# Shaping a nanobody against a Bacteroidota CoA-binding domain

The starting design is a nanobody that sits with CDR2 against its target's helices and CDR3 along the neighbouring loops. The target is a CoA-binding domain-containing protein from Bacteroidota, possibly just one domain of it.

Target sequence: MGKTLIIGASSDTGRYSYLAAQELLAYGHEIELIGRKPDVIFGKKIETQKKDFEDIDTVTLYISDKFQPEYYKYVVSLNPRRVIFNPGTENPEFEELLIQNDIHVEEACTLVMLKTGQY

Starting nanobody: EVQLLESGGGEVQPGGSLRLSCAASGFTVSSYFMSWYRQAPGKQREWVSTIFTLGITFYAESVKGRFTISRDNAKNTLYLQMSSLRAEDTAVYYCAAANSTDFGGGYPKYWGQGTLVTVKP

Co-folded model of the target and the binder:
Amino acid sequence: MGKTLIIGASSDTGRYSYLAAQELLAYGHEIELIGRKPDVIFGKKIETQKKDFEDIDTVTLYISDKFQPEYYKYVVSLNPRRVIFNPGTENPEFEELLIQNDIHVEEACTLVMLKTGQY
Amino acid sequence: EVQLLESGGGEVQPGGSLRLSCAASGFTVSSYFMSWYRQAPGKQREWVSTIFTLGITFYAESVKGRFTISRDNAKNTLYLQMSSLRAEDTAVYYCAAANSTDFGGGYPKYWGQGTLVTVKP
């Protein structure tokens, strides 16, 4: 019912975060996008600032653990139901913080979850 | 040493079919996210299809329904079956591999040299 926020969004069609945006929309999910370079993909703006989005159900991470600390407070403040750590983004420190704030943590590939009906 | 070697490219008439192969060495294709990309003259390289370690497949909208990605784990080989080919499918096709346990950078790490597919006007 709420939206999915992709952190690490890109307009480069060769990146997995781009494919994730495409597939989330194809499966009927609303998305919001944060990335390092401003652009518009699928009619959605890639925000370069930590915008205070409403109704974020899921945050899916496409940035490595070394880039995640600046997002700790921000993601907690969004109060999502869950945060998904895609392969290569796992971060025990962030995961512990999320659990302490009653946010569900999943280490999983968003694309696989969509295809298998587990999203 | 990881190596990817594409083959099967060539000339074909519109509406025709080709099967591309990518022989892999230095790793097991079932352990990696395997992809096809293509680059037409004067254009950026674009993603075509990916097969994930569990065998789940994804396709670019432009090829959905016409192309099928598959793999043969015994031969350690990735395939792209192309059918209903069109002039806009003319490109150099690249095999690419990404480690299934670390794709946080978002791009395949390993790339082949490419095989040319030409669909005649």
């Amino acid at each position: 019912m709420g939206k999915t926020l992709i952190i690490g969004a890109s307009s480069d069609t060769g990146r997995y975060s781009y494919l994730a945006a495409q597939e989330l929309l194809a499966y009927g999910h609303e998305i919001e996008l944060i990335g390092r370079k401003p652009d518009v993909i699928f009619g959605k703006k890639i925000e370069t600032q930590k915008k205070d989005f409403e109704d974020i159900d899921t945050v899916t991470l496409y940035i490595s653990d070394k880039f995640q600390p600046e997002y700790y407070k921000y993601v907690v403040s969004l109060n999502p139901r869950r945060v998904i750590f895609n392969p290569g983004t796992e971060n025990p420190e962030f995961e512990e913080l999320l659990i302490q704030n009653d946010i569900h943590v999943e280490e999983a590939c968003t694309l696989v979850m969509l295809k298998t009906g587990q999203y | 040493e990881v190596q990817l070697l594409e083959s099967g490219g060539g000339e074909v008439q519109p509406g025709g079919s080709l099967r591309l192969s990518c022989a892999a060495s230095g790793f097991t294709v079932s352990s990696y996210f395997m992809s096809w990309y293509r680059q037409a003259p004067g254009k950026q390289r674009e993603w075509v299809s990916t097969i994930f370690t569990l065998g789940i497949t994804f396709y670019a909208e432009s090829v959905k329904g016409r192309f099928t990605i598959s793999r043969d784990n015994a031969k350690n080989t990735l395939y792209l079956q192309m059918s209903s080919l069109r002039a806009e499918d003319t490109a150099v096709y690249y095999c690419a591999a990404a480690n299934s346990t670390d794709f946080g950078g978002g791009y395949p790490k390993y790339w082949g040299q490419g095989t040319l597919v030409t669909v005649k006007p």

Numbering runs sequentially along each chain, without an antibody scheme. In CDR2, F52, I56 and F58 cover target L19, E23, C109, L111, V112 and K115. In CDR3, F103 nestles among target Y16, Y62, N86 and P87, while framework residues Y37 and W47 meet target G14 and L19.

Every structure and binding outcome here is computed rather than measured. Each design is made from, and compared with, the best so far, called the template.

## CDR3 beside target R15 and Y16

What does G105S do in CDR3? Predicted binding is essentially unchanged, and the template stays. Position 105 trades a backbone hydrogen bond to target R15 for packing against S64. Binder G104 gains a backbone bond to target P87 while binder F33 leaves target Y16, so gains and losses may cancel.

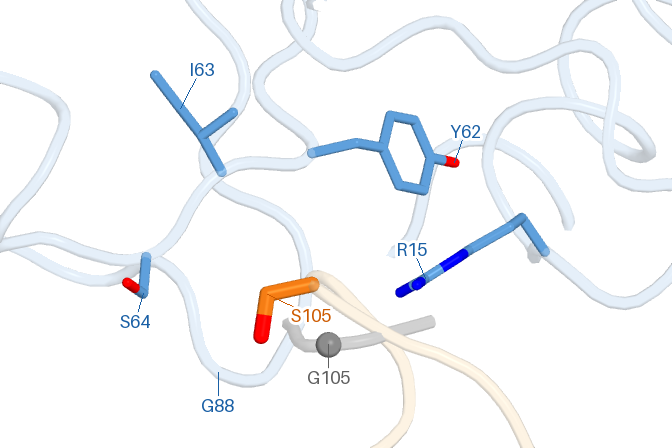
G105S near target R15, Y62 and S64, with the old side chain gray, the new one orange and target residues blue. The close-ups each come from a single predicted structure, whose polar contacts are dashed; a bond that most other predictions lack is treated as absent in the text.

And G106L, next door? Predicted affinity holds about level, so glycine remains. Leucine preserves the backbone hydrogen bond with target Y16 but adds no packing, and binder Y107 loses touch with target D12.

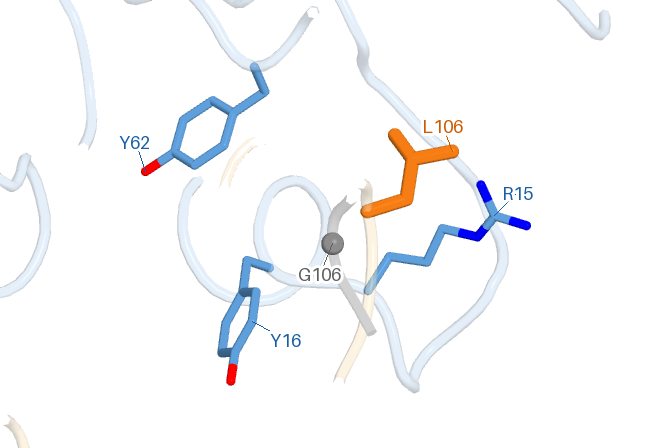
G106L beside target R15, Y16 and Y62.

## CDR2 and the helical patch

How does F52Y fare in CDR2? Predicted binding is reduced, and the mutation is dropped. Phenylalanine lies against target C109, L111 and V112, whereas the tyrosine design cannot be placed reliably. This nonpolar patch may offer a buried hydroxyl no partner.

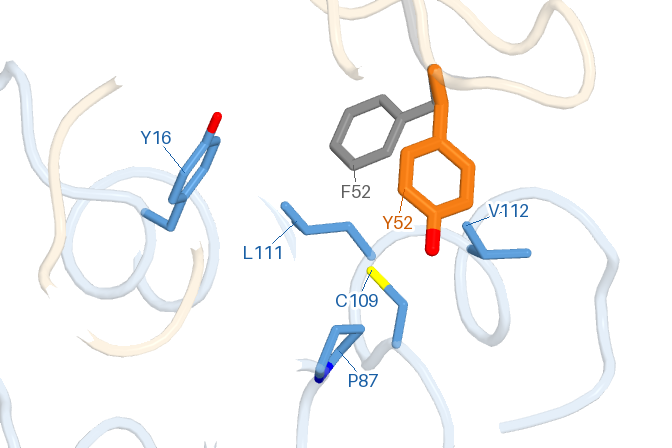
F52Y among target C109, L111 and V112.

What about F58H/D102Y/Y107E, spanning CDR2 and CDR3? The set is predicted to destabilize the complex and is left behind. In the template, F58 covers target L19, E23, L111 and K115, D102 grazes target P87, and Y107 rests on target D12, G14 and R15. With no dependable new arrangement, the cause stays open.

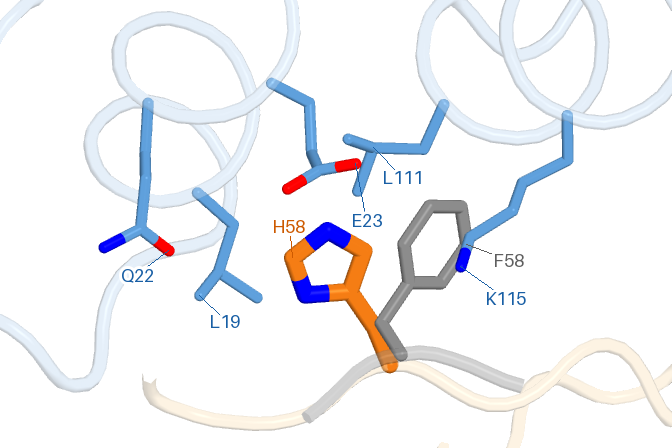
F58H facing target L19, E23, L111 and K115.

What follows from F52V/F58R? Predicted affinity falls, so both phenylalanines stay. Their contacts with the helical patch give way to an uncertain placement. Valine may be too short, and arginine brings positive charge near target K115, but the two effects are not separated.

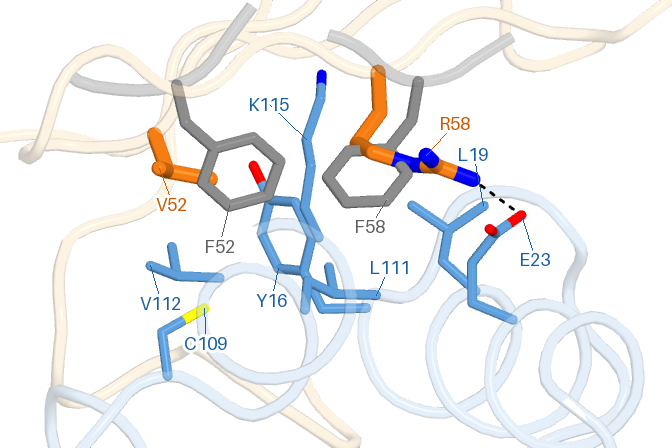
F52V/F58R with target E23, L111, V112 and K115.

## The edges of the interface

What happens with Y107G in CDR3? Predicted binding is improved, and this becomes the template. Tyrosine leans on target D12, G14 and R15, while glycine only brushes the last two. Lost contacts do not explain the gain, though glycine's flexibility might let the loop settle more comfortably.

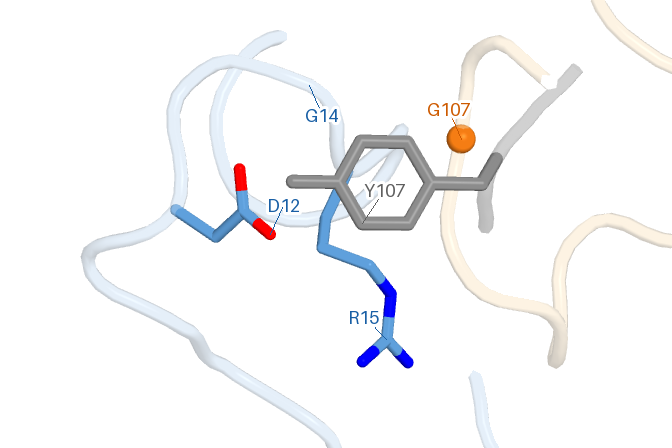
Y107G beside target D12, G14 and R15.

Does L54N in CDR2 matter? Predicted affinity rises, and N54 joins G107 in the template. Leucine has no consistent target partner, and asparagine just reaches target V112. A polar residue may suit this edge, but so faint a contact explains little.

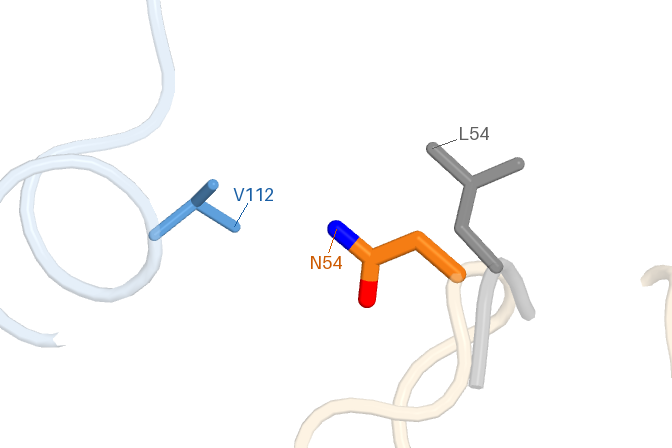
L54N near target V112.

## CDR3 and its neighbours around target Y62 and P87

How does CDR3 take T101Y/G104Q? Predicted binding is sharply reduced, and neither mutation is kept. T101 shares a backbone hydrogen bond with target G88, and G104 skims target R15, Y62, I63, S64, P87 and T89. The new design has no clear docking position, perhaps because the larger side chains crowd these loops.

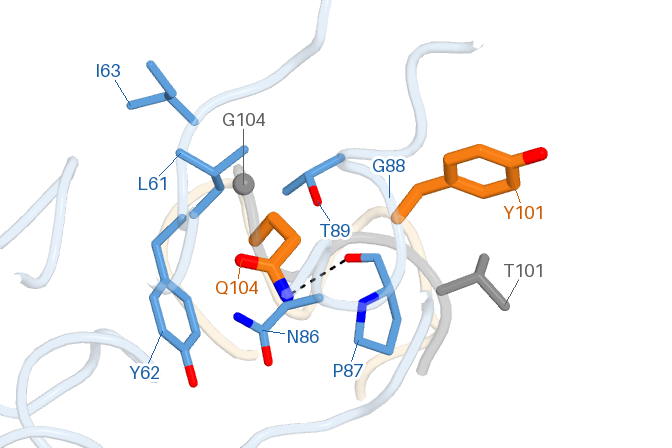
T101Y/G104Q among target Y62, P87, G88 and T89.

What if the pair is F33Y/T101R? Predicted affinity falls, leaving the template as it is. In CDR1, position 33 goes from packing against target Y16 to grazing it, and R101 lacks threonine's backbone bond with target G88. Either loss could contribute.

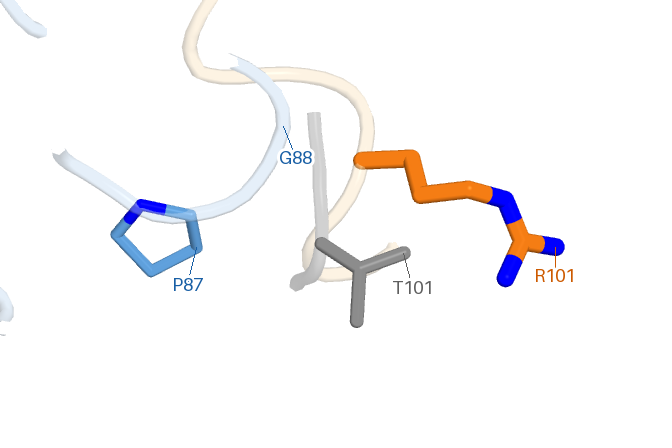
T101R next to target P87 and G88.

Where does I56E/F103T/G105Y lead? It is predicted to destabilize the complex greatly and is discarded. In the template, I56 covers target V112 and K115, F103 contacts target Y16, Y62, N86, P87 and C109, and G105 bonds to target R15. The new geometry is unresolved. Removing the central aromatic ring is a plausible cause, though it is not tested alone.

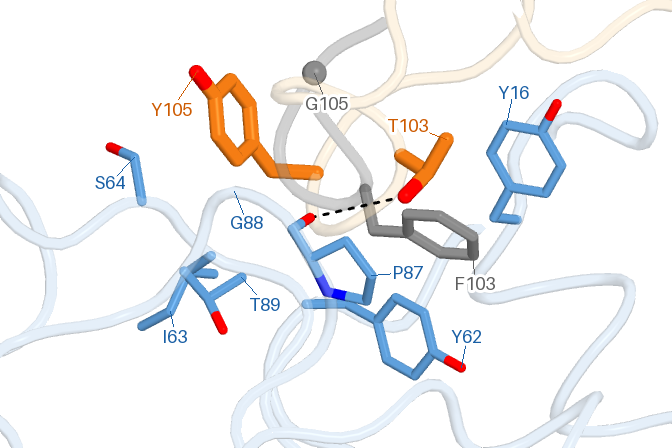
F103T/G105Y with target Y16, Y62, S64 and P87.

What comes of S100A/G104A/G105S? Predicted binding is reduced, so the template stands. A100 touches the target only lightly, A104 settles against target G88, and position 105 loses its bond to target R15. Binder Y37 and F52 gain contacts, but these may not offset losing binder T101's bond to target G88 and some packing on target Y16 and N86.

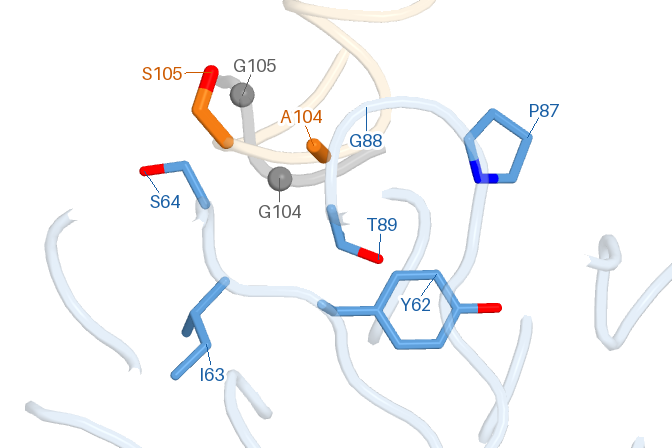
G104A/G105S near target Y62, S64, P87 and G88.

How about F58V/D102W/G104S? Predicted affinity falls steeply, and nothing carries forward. The broad helical contacts of F58 and the light loop contacts of D102 and G104 have no trustworthy counterparts in the new model. Valine may underfill its site, or the larger CDR3 residues may crowd theirs.

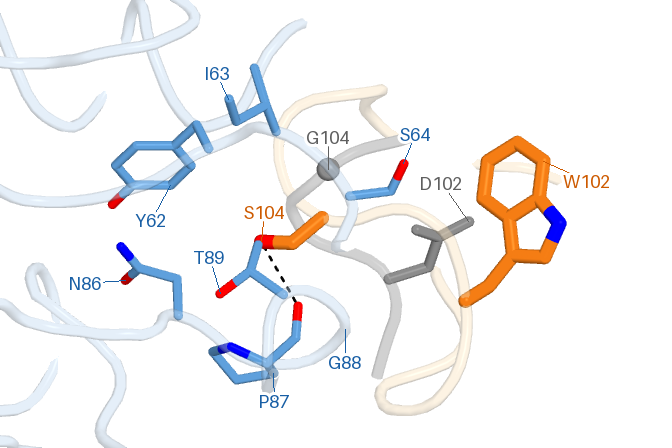
D102W/G104S near target Y62, N86, P87 and G88.

What does G104A/G105S/G106V bring? It is predicted to stabilize the complex, and all three mutations enter the template. A104 now packs against target Y62 and S105 against target I63 and S64, with both backbones bonding to target R15. V106, like the glycine before it, makes only glancing contact. Binder T50 and Y37 gain hydrogen bonds to target Y16 and G14 respectively, while binder F33 and I56 lose packing. The same A104/S105 pair fares worse alongside S100A, so its value appears to depend on the surrounding loop.

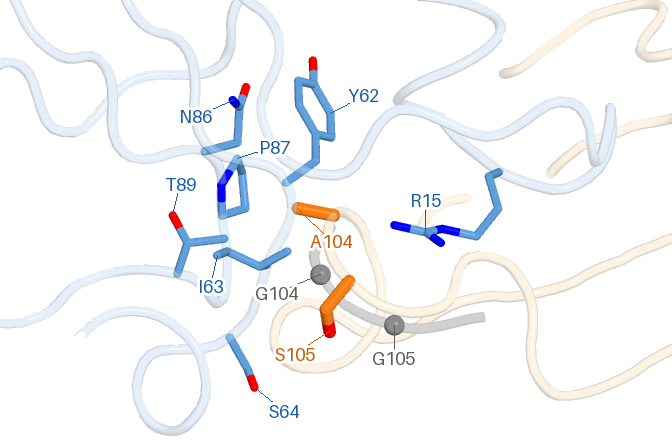
G104A/G105S with target R15, Y62, I63 and S64.

## Across the face, from target K115 to Y16

What is the effect of F58M/N99S? Predicted binding is greatly improved, making this the template. Here F58 contacts target L111, V112 and K115, whereas methionine contacts E23, L111 and K115. Binder I56 regains packing on target K115 as binder T57 loses its backbone bond to that lysine. A flexible nonpolar chain may fit the helices better than a ring. Position 99 has no steady contact before or after, though it could act through loop shape.

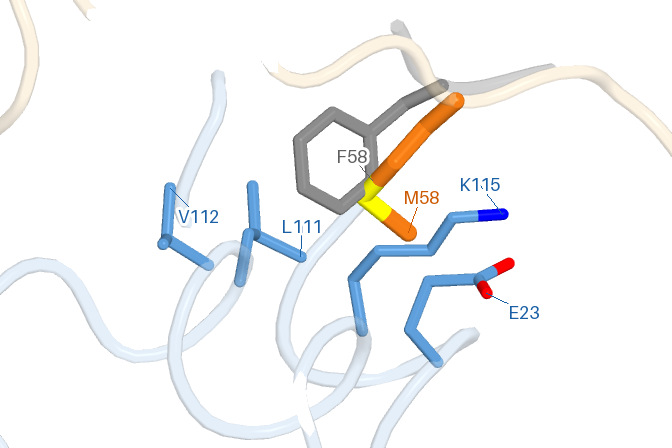
F58M against target E23, L111, V112 and K115.

How does S35D in CDR1 play out? Predicted affinity falls sharply, and serine stays. Serine only grazes target Y16, while aspartate packs against it and forms a hydrogen bond, so the contacts do not explain the loss. Partly burying a charge may cost more than the bond returns.

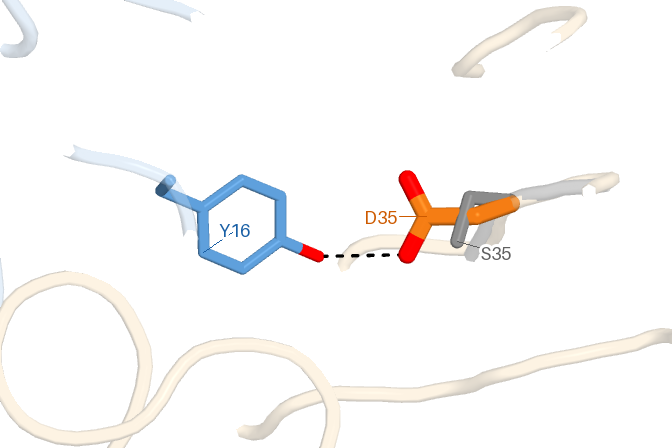
S35D beside target Y16.

What results from F52V/V106E/P108D? Predicted binding is much reduced, and the design is set aside. Position 52 keeps target V112 but loses C109 and L111, position 106 loses the backbone bond this template makes to target R15, and position 108 leaves target Y16. Thinner nonpolar packing and two added charges could each contribute.

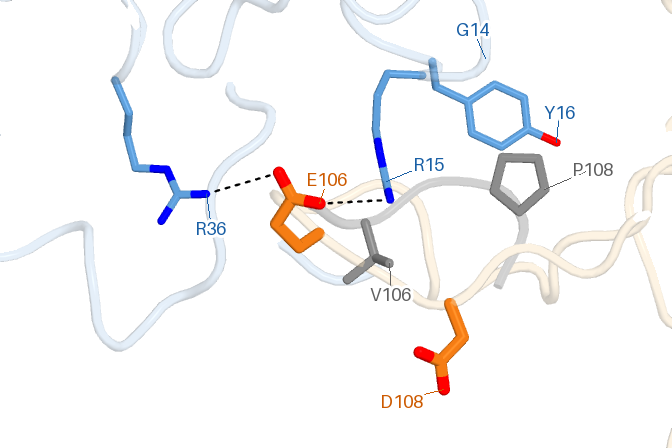
V106E/P108D near target G14, R15, Y16 and R36.

And N54E/M58F/A104G, which restores two starting residues? The combination is predicted to destabilize the complex strongly and is not adopted. E54 still just reaches target V112, and F58 lacks methionine's contact with target E23. G104 gives up packing on target Y62 while gaining backbone bonds to R15 and P87. The lost packing may matter, but so may the new charge.

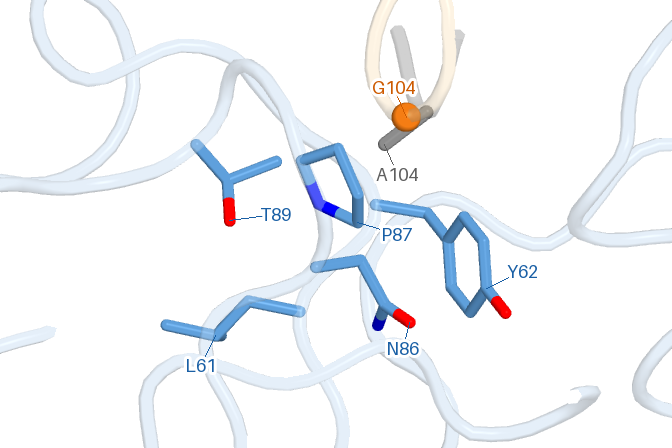
A104G among target Y62, N86, P87 and T89.

## The whole interface

The best design overall carries L54N/F58M/N99S/G104A/G105S/G106V/Y107G. Its predicted binding is greatly improved over the start, and its interface is modelled with confidence.

Final nanobody: EVQLLESGGGEVQPGGSLRLSCAASGFTVSSYFMSWYRQAPGKQREWVSTIFTNGITMYAESVKGRFTISRDNAKNTLYLQMSSLRAEDTAVYYCAAASSTDFASVGPKYWGQGTLVTVKP

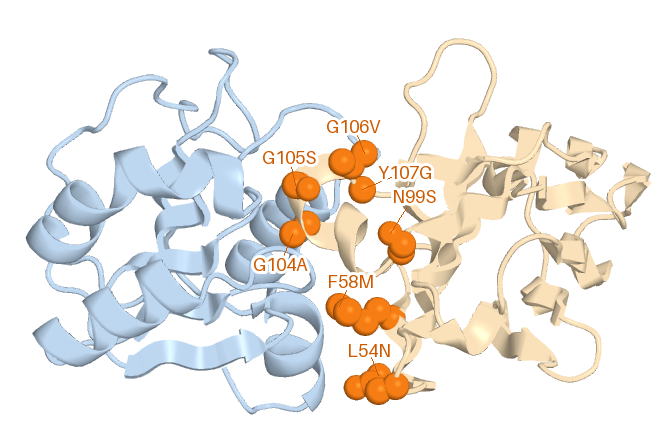
The final complex, with the target pale blue, the binder pale orange and side chains that differ from the start as orange spheres.

On the target's helical patch, the predictions favor nonpolar side chains: binder F52 over target C109, L111 and V112, binder I56 on target K115, and binder M58, introduced with S99, across target E23, L111 and K115. Around target Y16, they favor uncharged partners, namely aromatic F103, compact P108 and hydrogen-bonding T50.

Along the target's loops, they favor the modest side chains of A104/S105/V106 as a group, packing against target Y62, I63 and S64 while the CDR3 backbone bonds to target R15 and G88. At the binder's edges, they prefer asparagine to leucine at 54 and glycine to tyrosine at 107.

They disfavor tyrosine at binder position 52 and aspartate at 35. Less certainly, because these mutations come in groups, they also disfavor shrinking F52 or F103, placing histidine, arginine or valine at 58, and adding large or charged side chains to CDR3. An extra hydrogen bond alone is no assurance that predicted affinity rises.